# Fitting a helical minibinder to an immunity protein 35 domain

The site on this Thermomonosporaceae immunity protein 35 domain-containing protein poses a mixed chemical problem. Its strands and loops expose aromatic and aliphatic side chains among acids and arginines, so a binder must cover greasy surface while accommodating nearby charges.

Target sequence: MAKIESPDLGDQETRARLRRLLDRLKDDLGPAIEVQDDDGDWWMAWVTPTRPGALGFGWIYRGDIIFQLDVGGVRWELGRTPEDLDFIEKITQALIDGRVYSIQAPHRVRVVVTLPDGSRETSTTNTGLRGCLPLPFWTRWGQRTRHVPYR

Starting binder: DEEEEEEEQEEIEEMFEEAKQFLRRKLRELEESVREDNEKGEELVREAKQRMEEEFERMRRSLHHHSHRSDVYAFFFDLWKHLVEVKRKVDKQ

The predicted pose of the binder on its target:
Amino acid sequence: MAKIESPDLGDQETRARLRRLLDRLKDDLGPAIEVQDDDGDWWMAWVTPTRPGALGFGWIYRGDIIFQLDVGGVRWELGRTPEDLDFIEKITQALIDGRVYSIQAPHRVRVVVTLPDGSRETSTTNTGLRGCLPLPFWTRWGQRTRHVPYR
Amino acid sequence: DEEEEEEEQEEIEEMFEEAKQFLRRKLRELEESVREDNEKGEELVREAKQRMEEEFERMRRSLHHHSHRSDVYAFFFDLWKHLVEVKRKVDKQ
């Protein structure tokens, strides 16, 4: 079943939109973040909040986008649709506002992000070969961290 | 099914080599930017180069056990972030 809802953005348009996001963050947050990026064939960008406890993020763009959070390698593999870029912007705003917490247990991490519309996005990543073993109810007893706003 | 996995593995190996060359270029740029009289900066870069090459070899040996593109991306993200931190330390010398 192929859902062709929106065509992919071109490479130039995708880069421009991500660049505008970074520029807006620098303007709005100023010294509350440090931005590092290397815009070549592989565009790697990383945003580090200066406030302890805030959760950083970044991406690799090379035809598609890997959007990654600074906890346990939690990431989403995205394409280049307008919806994918909207998703990045919504998650980014949620991180800035501190609407994110993580749950850590042996060999696994889950992140829960509350988007601006109140919906929740969840991603779980195993952090090793042993992450395939079942841990009953681990999200109830795992170590929770509520990440703080960027400012 | 097996042919599709082999094609994905070939793509992953190509990604690895391409990203490795990218990071080597960034390291060389960093090496060239360090002043000759900055002994501490040169040491930091030398140590980063050794670590980076060791990590490349470690990842290369494990590519047969990692079948996902995102694992390669995460690996290079970590190394790239390390090089960025090394540059910041060098600039403070």
């Amino acid at each position: 079943m192929a859902k062709i809802e929106s065509p992919d953005l071109g490479d130039q348009e995708t880069r421009a939109r991500l660049r505008r996001l970074l520029d807006r963050l620098k303007d709005d947050l100023g010294p509350a973040i440090e931005v590092q990026d290397d815009d070549g064939d592989w565009w790697m960008a990383w945003v580090t909040p200066t406030r302890p406890g805030a959760l950083g993020f970044g991406w690799i763009y090379r035809g598609d986008i890997i959007f990654q959070l600074d906890v346990g390698g939690v990431r989403w593999e995205l394409g280049r649709t307008p919806e994918d870029l909207d998703f990045i912007e919504k998650i980014t705003q949620a991180l800035i506002d501190g609407r994110v917490y993580s749950i850590q247990a042996p060999h696994r991490v889950r992140v829960v992000v509350t988007l601006p519309d109140g919906s929740r996005e969840t991603s779980t990543t195993n952090t090793g070969l042993r992450g395939c073993l079942p841990l009953p109810f681990w999200t109830r007893w795992g170590q929770r961290t509520r990440h703080v706003p960027y400012r | 099914d097996e042919e599709e996995e082999e094609e994905e593995q070939e793509e992953i190996e190509e990604m690895f080599e391409e990203a490795k060359q990218f990071l080597r270029r960034k390291l060389r740029e960093l090496e060239e930017s360090v002043r000759e009289d900055n002994e501490k900066g040169e040491e930091l870069v030398r140590e980063a180069k050794q670590r980076m090459e060791e990590e490349f070899e470690r990842m290369r040996r494990s590519l047969h056990h990692h079948s996902h593109r995102s694992d390669v991306y995460a690996f290079f993200f970590d190394l790239w972030k390390h090089l960025v931190e090394v540059k910041r330390k060098v600039d403070k010398q």

All structures and binding outcomes here are predictions from modelling, not measurements. Each mutant is made from the best design so far, and its mutations carry forward only if it beats that design.

## Aspartate 71 to lysine, phenylalanine 77 to glutamate

Is this pair an upgrade?

Prediction: No, a large downgrade, with no reliable pose. Asp71 pairs with the target's Arg75, and Phe77 lies against its Trp46, Gly58, Trp59, Ile60 and Gln68. Reversing one charge and pushing another into a greasy pocket could both hurt.

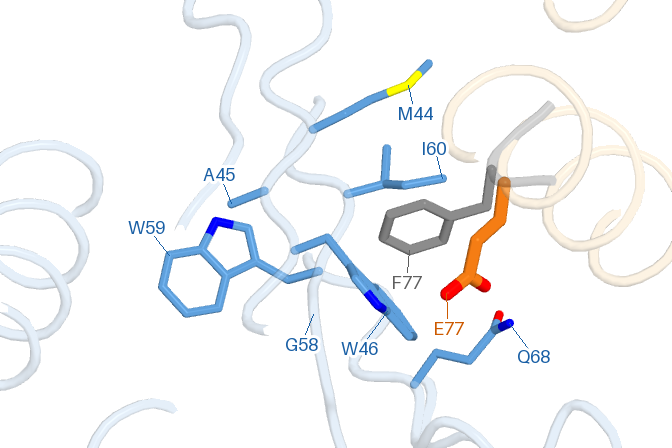
Phenylalanine 77 to glutamate, overlaid on the earlier pose near target Trp46 and Ile60, with the old side chain gray, the new orange and target residues blue. These views use one predicted model apiece and draw its polar contacts as dashes; the description keeps to bonds found in a majority of the models.

## Arginine 88 to histidine

Does this mutation tighten or loosen the modelled complex?

Prediction: Neither, so Arg88 stays. A salt bridge to the target's Glu34 gives way to packing and a hydrogen bond with its Gln36, apparently an even trade.

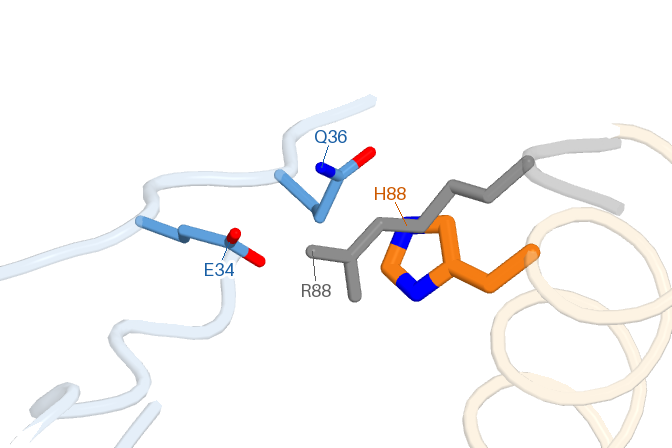
Arginine 88 to histidine, beside target Glu34 and Gln36.

## Glutamate 18 to asparagine, phenylalanine 77 to methionine

Where does this mutant land relative to the best design so far?

Prediction: Below it, with an uncertain pose. Asparagine lacks the charge that pairs Glu18 with the target's Arg62, and methionine lacks a flat ring for the pocket. Either could be responsible.

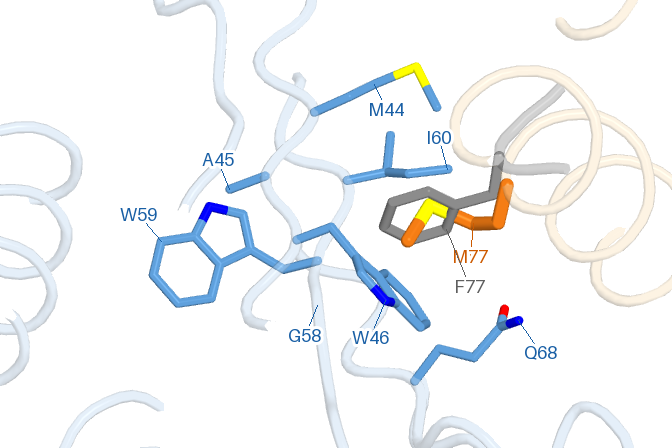
Phenylalanine 77 to methionine, near target Trp46, Trp59 and Ile60.

## Alanine 19 to glutamate, phenylalanine 22 to leucine

Is this pair an upgrade?

Prediction: No, a downgrade, and the binder's placement is unclear. Ala19 rests on the target's Trp42, and Phe22 on its Asp38 and Met44. A carboxylate may sit badly against the tryptophan, but the two mutations cannot be separated here.

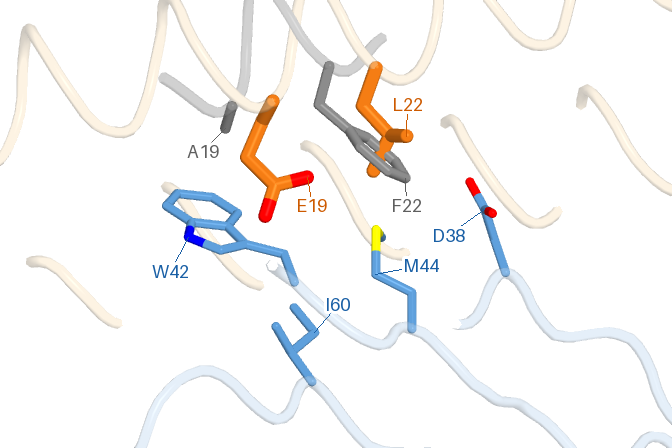
Phenylalanine 22 to leucine and alanine 19 to glutamate, near target Asp38, Trp42 and Met44.

## Alanine 19 to glycine, lysine 81 to arginine

Do these mutations tighten or loosen the modelled complex?

Prediction: They tighten it, and both carry forward. Gly19 only grazes the target's Trp42, while Arg81, like the lysine, lies on the target's Trp46 and pairs with its Asp70. Arginine's flat charged group may suit that combination, though the contacts show no clear gain.

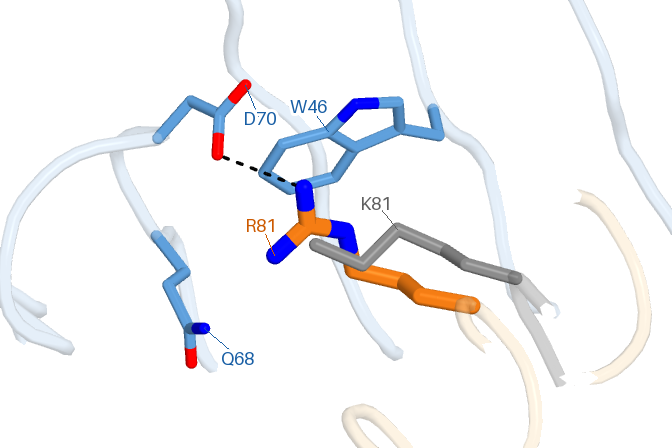
Lysine 81 to arginine, beside target Trp46 and Asp70.

## Lysine 26 to arginine, valine 84 to glutamine

Where does this mutant land?

Prediction: Above the best design so far, which it replaces. Arg26 keeps the salt bridge to the target's Asp38, and Gln84 still touches the target's Gln36. Two hydrogen bonds disappear elsewhere, so the contacts leave the improvement unexplained.

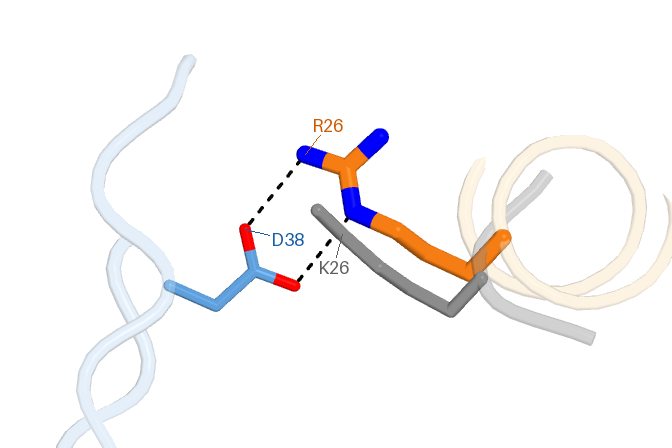
Lysine 26 to arginine, beside target Asp38.

## Glutamate 18 to histidine, arginine 69 to tryptophan, phenylalanine 77 to tyrosine, arginine 88 to glutamine

Is this set an upgrade?

Prediction: No, a large downgrade. Tyr77 gains a hydrogen bond to the backbone of the target's Ala45, and His18 and Trp69 find surfaces to lean on. However, binder positions 18, 69 and 88 lose their salt bridges to the target's Arg62, Asp64 and Glu34, which together may outweigh those gains.

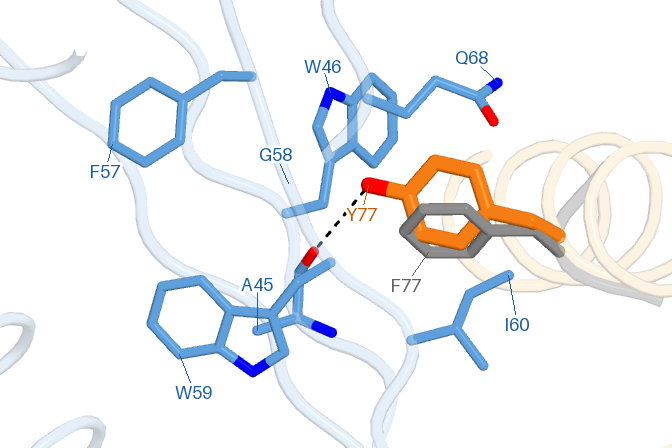
Phenylalanine 77 to tyrosine, near target Ala45, Trp46 and Trp59.

## Arginine 69 to glutamine, phenylalanine 77 to tyrosine

Do these mutations tighten or loosen the modelled complex?

Prediction: They loosen it. Tyr77 keeps the ring's packing and hydrogen-bonds to the target backbone at Ala45 and Trp59. Gln69 makes no lasting contact, and both Arg69 and Tyr73's links to the target's Asp64 vanish, a possible source of the loss.

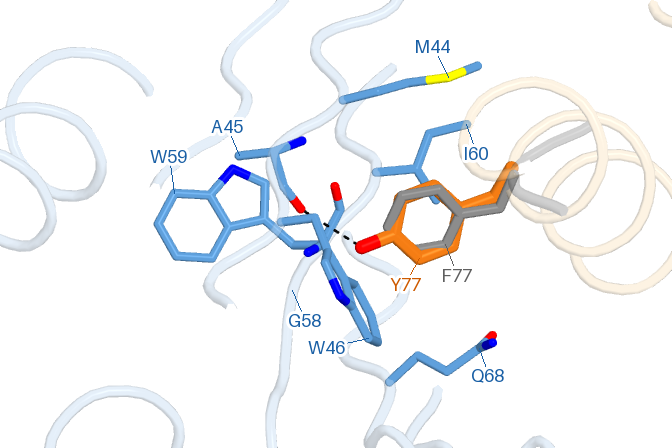
Phenylalanine 77 to tyrosine, among target Met44, Ala45, Trp46 and Trp59.

## Glutamate 7 to arginine, methionine 15 to glutamate, alanine 74 to lysine, phenylalanine 77 to tyrosine

Where does this mutant land?

Prediction: Above the best design so far, and all four mutations carry forward. Position 7 stays off the interface. Glu15 turns a glancing contact into a salt bridge with the target's Arg62. Lys74 reaches beyond alanine's contact with the target's Arg75 to its Ile66 and Glu77, pairing with the acid despite the nearby positive charge.

Tyr77 again bonds to the target backbone, and Asp78 picks up the target's Arg75. These gains seem to cover the loss of Arg69's salt bridge, though no single mutation can claim the credit.

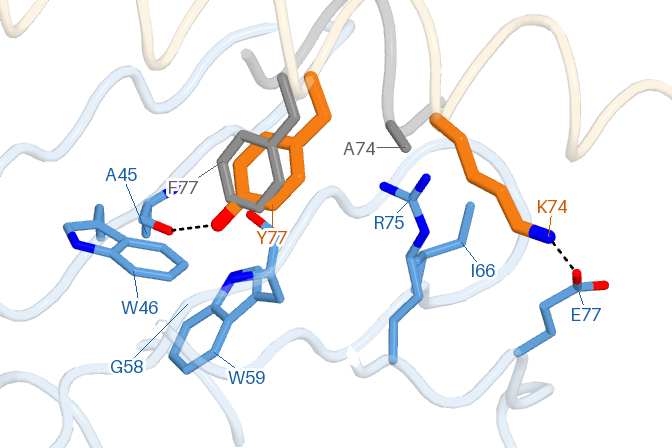
Phenylalanine 77 to tyrosine and alanine 74 to lysine, near target Ala45, Trp59, Ile66, Arg75 and Glu77.

## Tyrosine 77 to histidine

Is histidine an upgrade?

Prediction: No, a downgrade. It keeps the backbone bond to the target's Ala45 and adds a bond to its Gln68, but loses the one to its Trp59. The smaller, more polar ring probably fills the pocket less well.

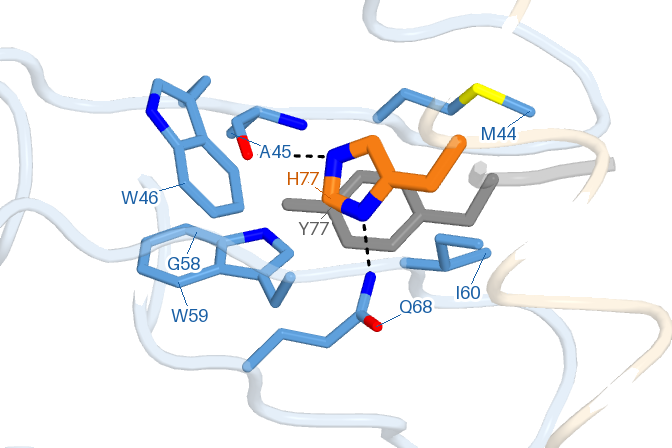
Tyrosine 77 to histidine, near target Ala45, Trp59 and Gln68.

## Lysine 74 to alanine, tyrosine 77 to histidine

Do these mutations tighten or loosen the modelled complex?

Prediction: They loosen it. Ala74 touches only the target's Arg75, giving up its Ile66 and Glu77, and His77 again misses the target's Trp59 backbone. Since histidine alone is already unfavorable, lysine's contribution remains uncertain.

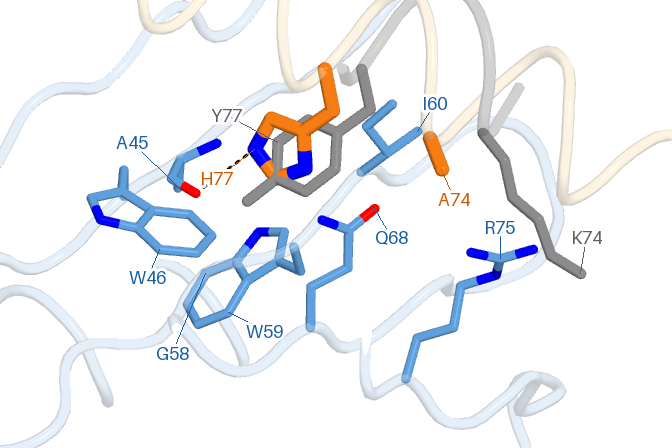
Tyrosine 77 to histidine and lysine 74 to alanine, near target Trp46, Trp59 and Arg75.

## Phenylalanine 22 to leucine

Where does this mutant land?

Prediction: Above the best design so far, so leucine carries forward. It leaves the target's Asp38 but stays on its Trp42 and Met44, while the binder's Glu18 gains packing and a hydrogen bond with that tryptophan. The smaller side chain may let the first helix settle better. Leucine's earlier setback may therefore reflect the accompanying Glu19 or the different background.

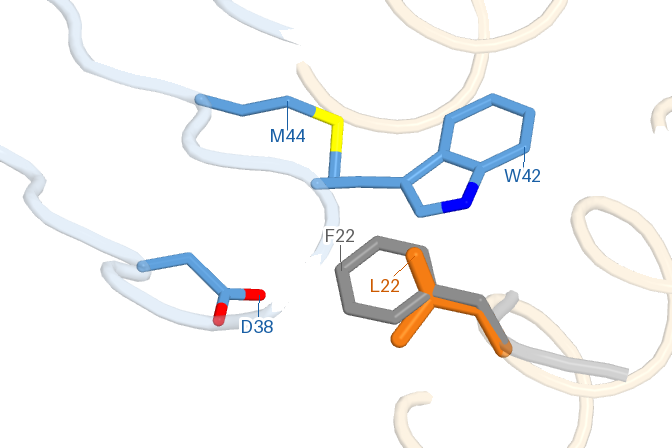
Phenylalanine 22 to leucine, near target Asp38, Trp42 and Met44.

## Tyrosine 73 to alanine

Is alanine an upgrade?

Prediction: No, a downgrade. Tyr73 rests against the target's Trp42 and Arg62, whereas alanine hardly reaches the surface. Leu22 also slips off the target's Met44, suggesting that the ring supports neighboring packing.

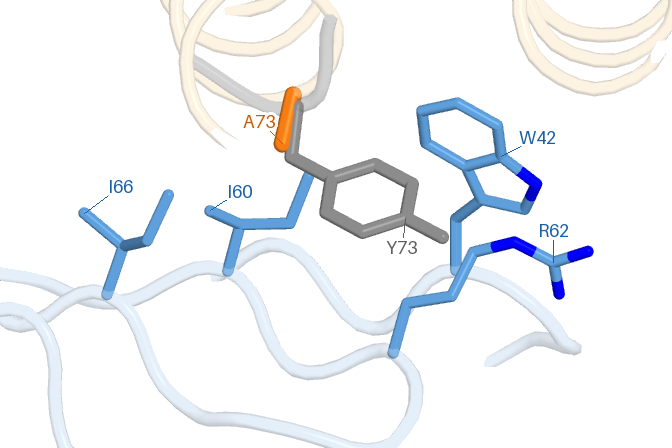
Tyrosine 73 to alanine, near target Trp42, Ile60, Arg62 and Ile66.

## Glutamate 15 to glycine

Does this mutation tighten or loosen the modelled complex?

Prediction: It loosens it greatly. The salt bridge to the target's Arg62 disappears, leaving only a faint contact with its Trp42. That charge pair probably matters, and a second glycine near Gly19 may also weaken the helix.

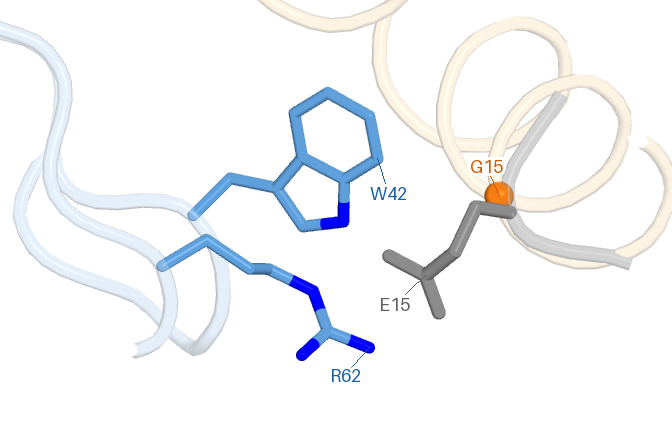
Glutamate 15 to glycine, near target Trp42 and Arg62.

## Glycine 19 to lysine, aspartate 78 to alanine, arginine 81 to alanine, glutamine 84 to leucine

Where does this mutant land?

Prediction: Far below the best design so far, without a dependable pose. The alanines cannot make the salt bridges of Asp78 and Arg81 to the target's Arg75 and Asp70. Lys19 may crowd the target's Trp42, and Leu84 offers its Gln36 no polar partner. Any of these could contribute.

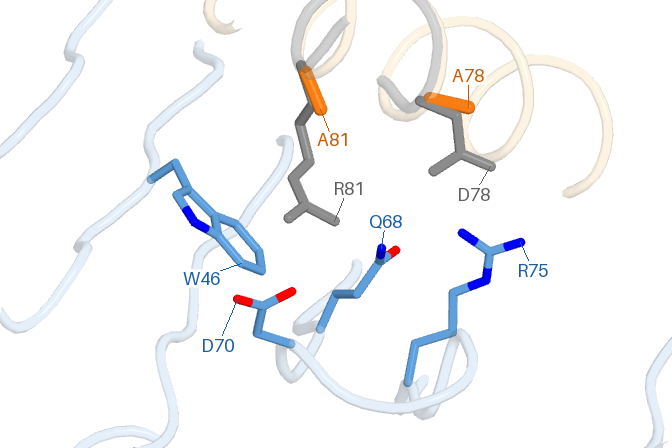
Arginine 81 to alanine and aspartate 78 to alanine, overlaid on the earlier pose near target Trp46, Asp70 and Arg75.

## Glutamate 15 to leucine, tyrosine 77 to histidine

Is this pair an upgrade?

Prediction: No, a downgrade. Leu15 lies against the target's Trp42 and Arg62 but cannot form a salt bridge, and His77 again lacks the bond to the target's Trp59. The added greasy contact does not rescue the histidine mutant.

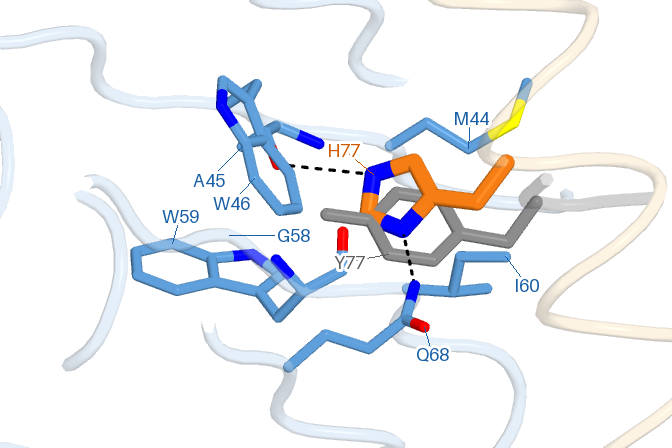
Tyrosine 77 to histidine, among target Ala45, Trp46, Trp59 and Gln68.

## Leucine 22 to isoleucine, aspartate 78 to glutamate

Do these mutations tighten or loosen the modelled complex?

Prediction: They loosen it. Ile22, branched nearer the backbone, keeps the target's Trp42 but loses its Met44. The longer Glu78 swaps a salt bridge with the target's Arg75 for a hydrogen bond to its Gln68. Shape could matter at either position.

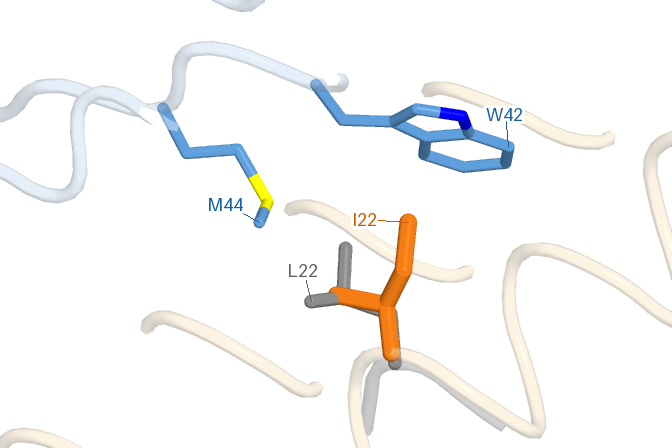
Leucine 22 to isoleucine, near target Trp42 and Met44.

## What this target wants

The overall best is the mutant that introduces Leu22 on its own. It also carries Arg7, Glu15, Gly19, Arg26, Lys74, Tyr77, Arg81 and Gln84, and is predicted to bind far better than the start, with a confidently modelled interface.

Final binder: DEEEEEREQEEIEEEFEEGKQLLRRRLRELEESVREDNEKGEELVREAKQRMEEEFERMRRSLHHHSHRSDVYKFFYDLWRHLQEVKRKVDKQ

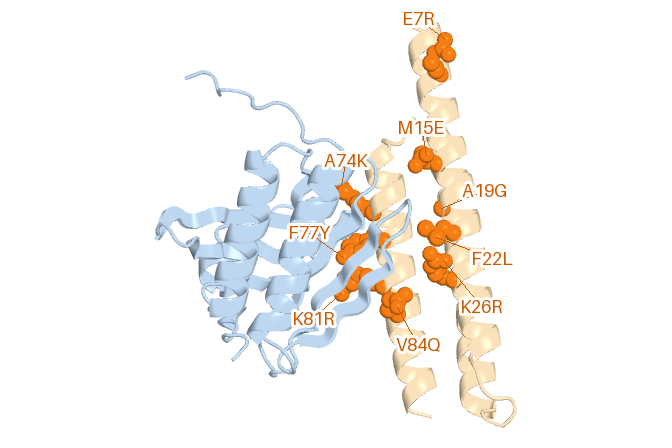
The final complex, with the target pale blue, the binder pale orange and side chains that differ from the start as orange spheres.

The predictions favor an aromatic center on the binder's third helix. Tyr77 fills the pocket by the target's Trp46 and Ile60 and bonds to exposed backbone, while Tyr73 covers the target's Trp42. Phe76 and Trp80 extend this surface, though neither is tested. On the first helix, leucine at 22 suits the target's Trp42 and Met44, and the favored designs keep position 19 small.

Around that center, the predictions favor matched charges, above all binder Glu15 facing the target's Arg62, joined there by Glu18. The binder's Arg26, Lys74, Asp78 and Arg81 meet the target's Asp38, Glu77, Arg75 and Asp70, respectively, although their separate contributions are unresolved.

The models argue against shrinking the rings at binder positions 73 and 77, putting glycine at 15, or removing several salt bridges at once.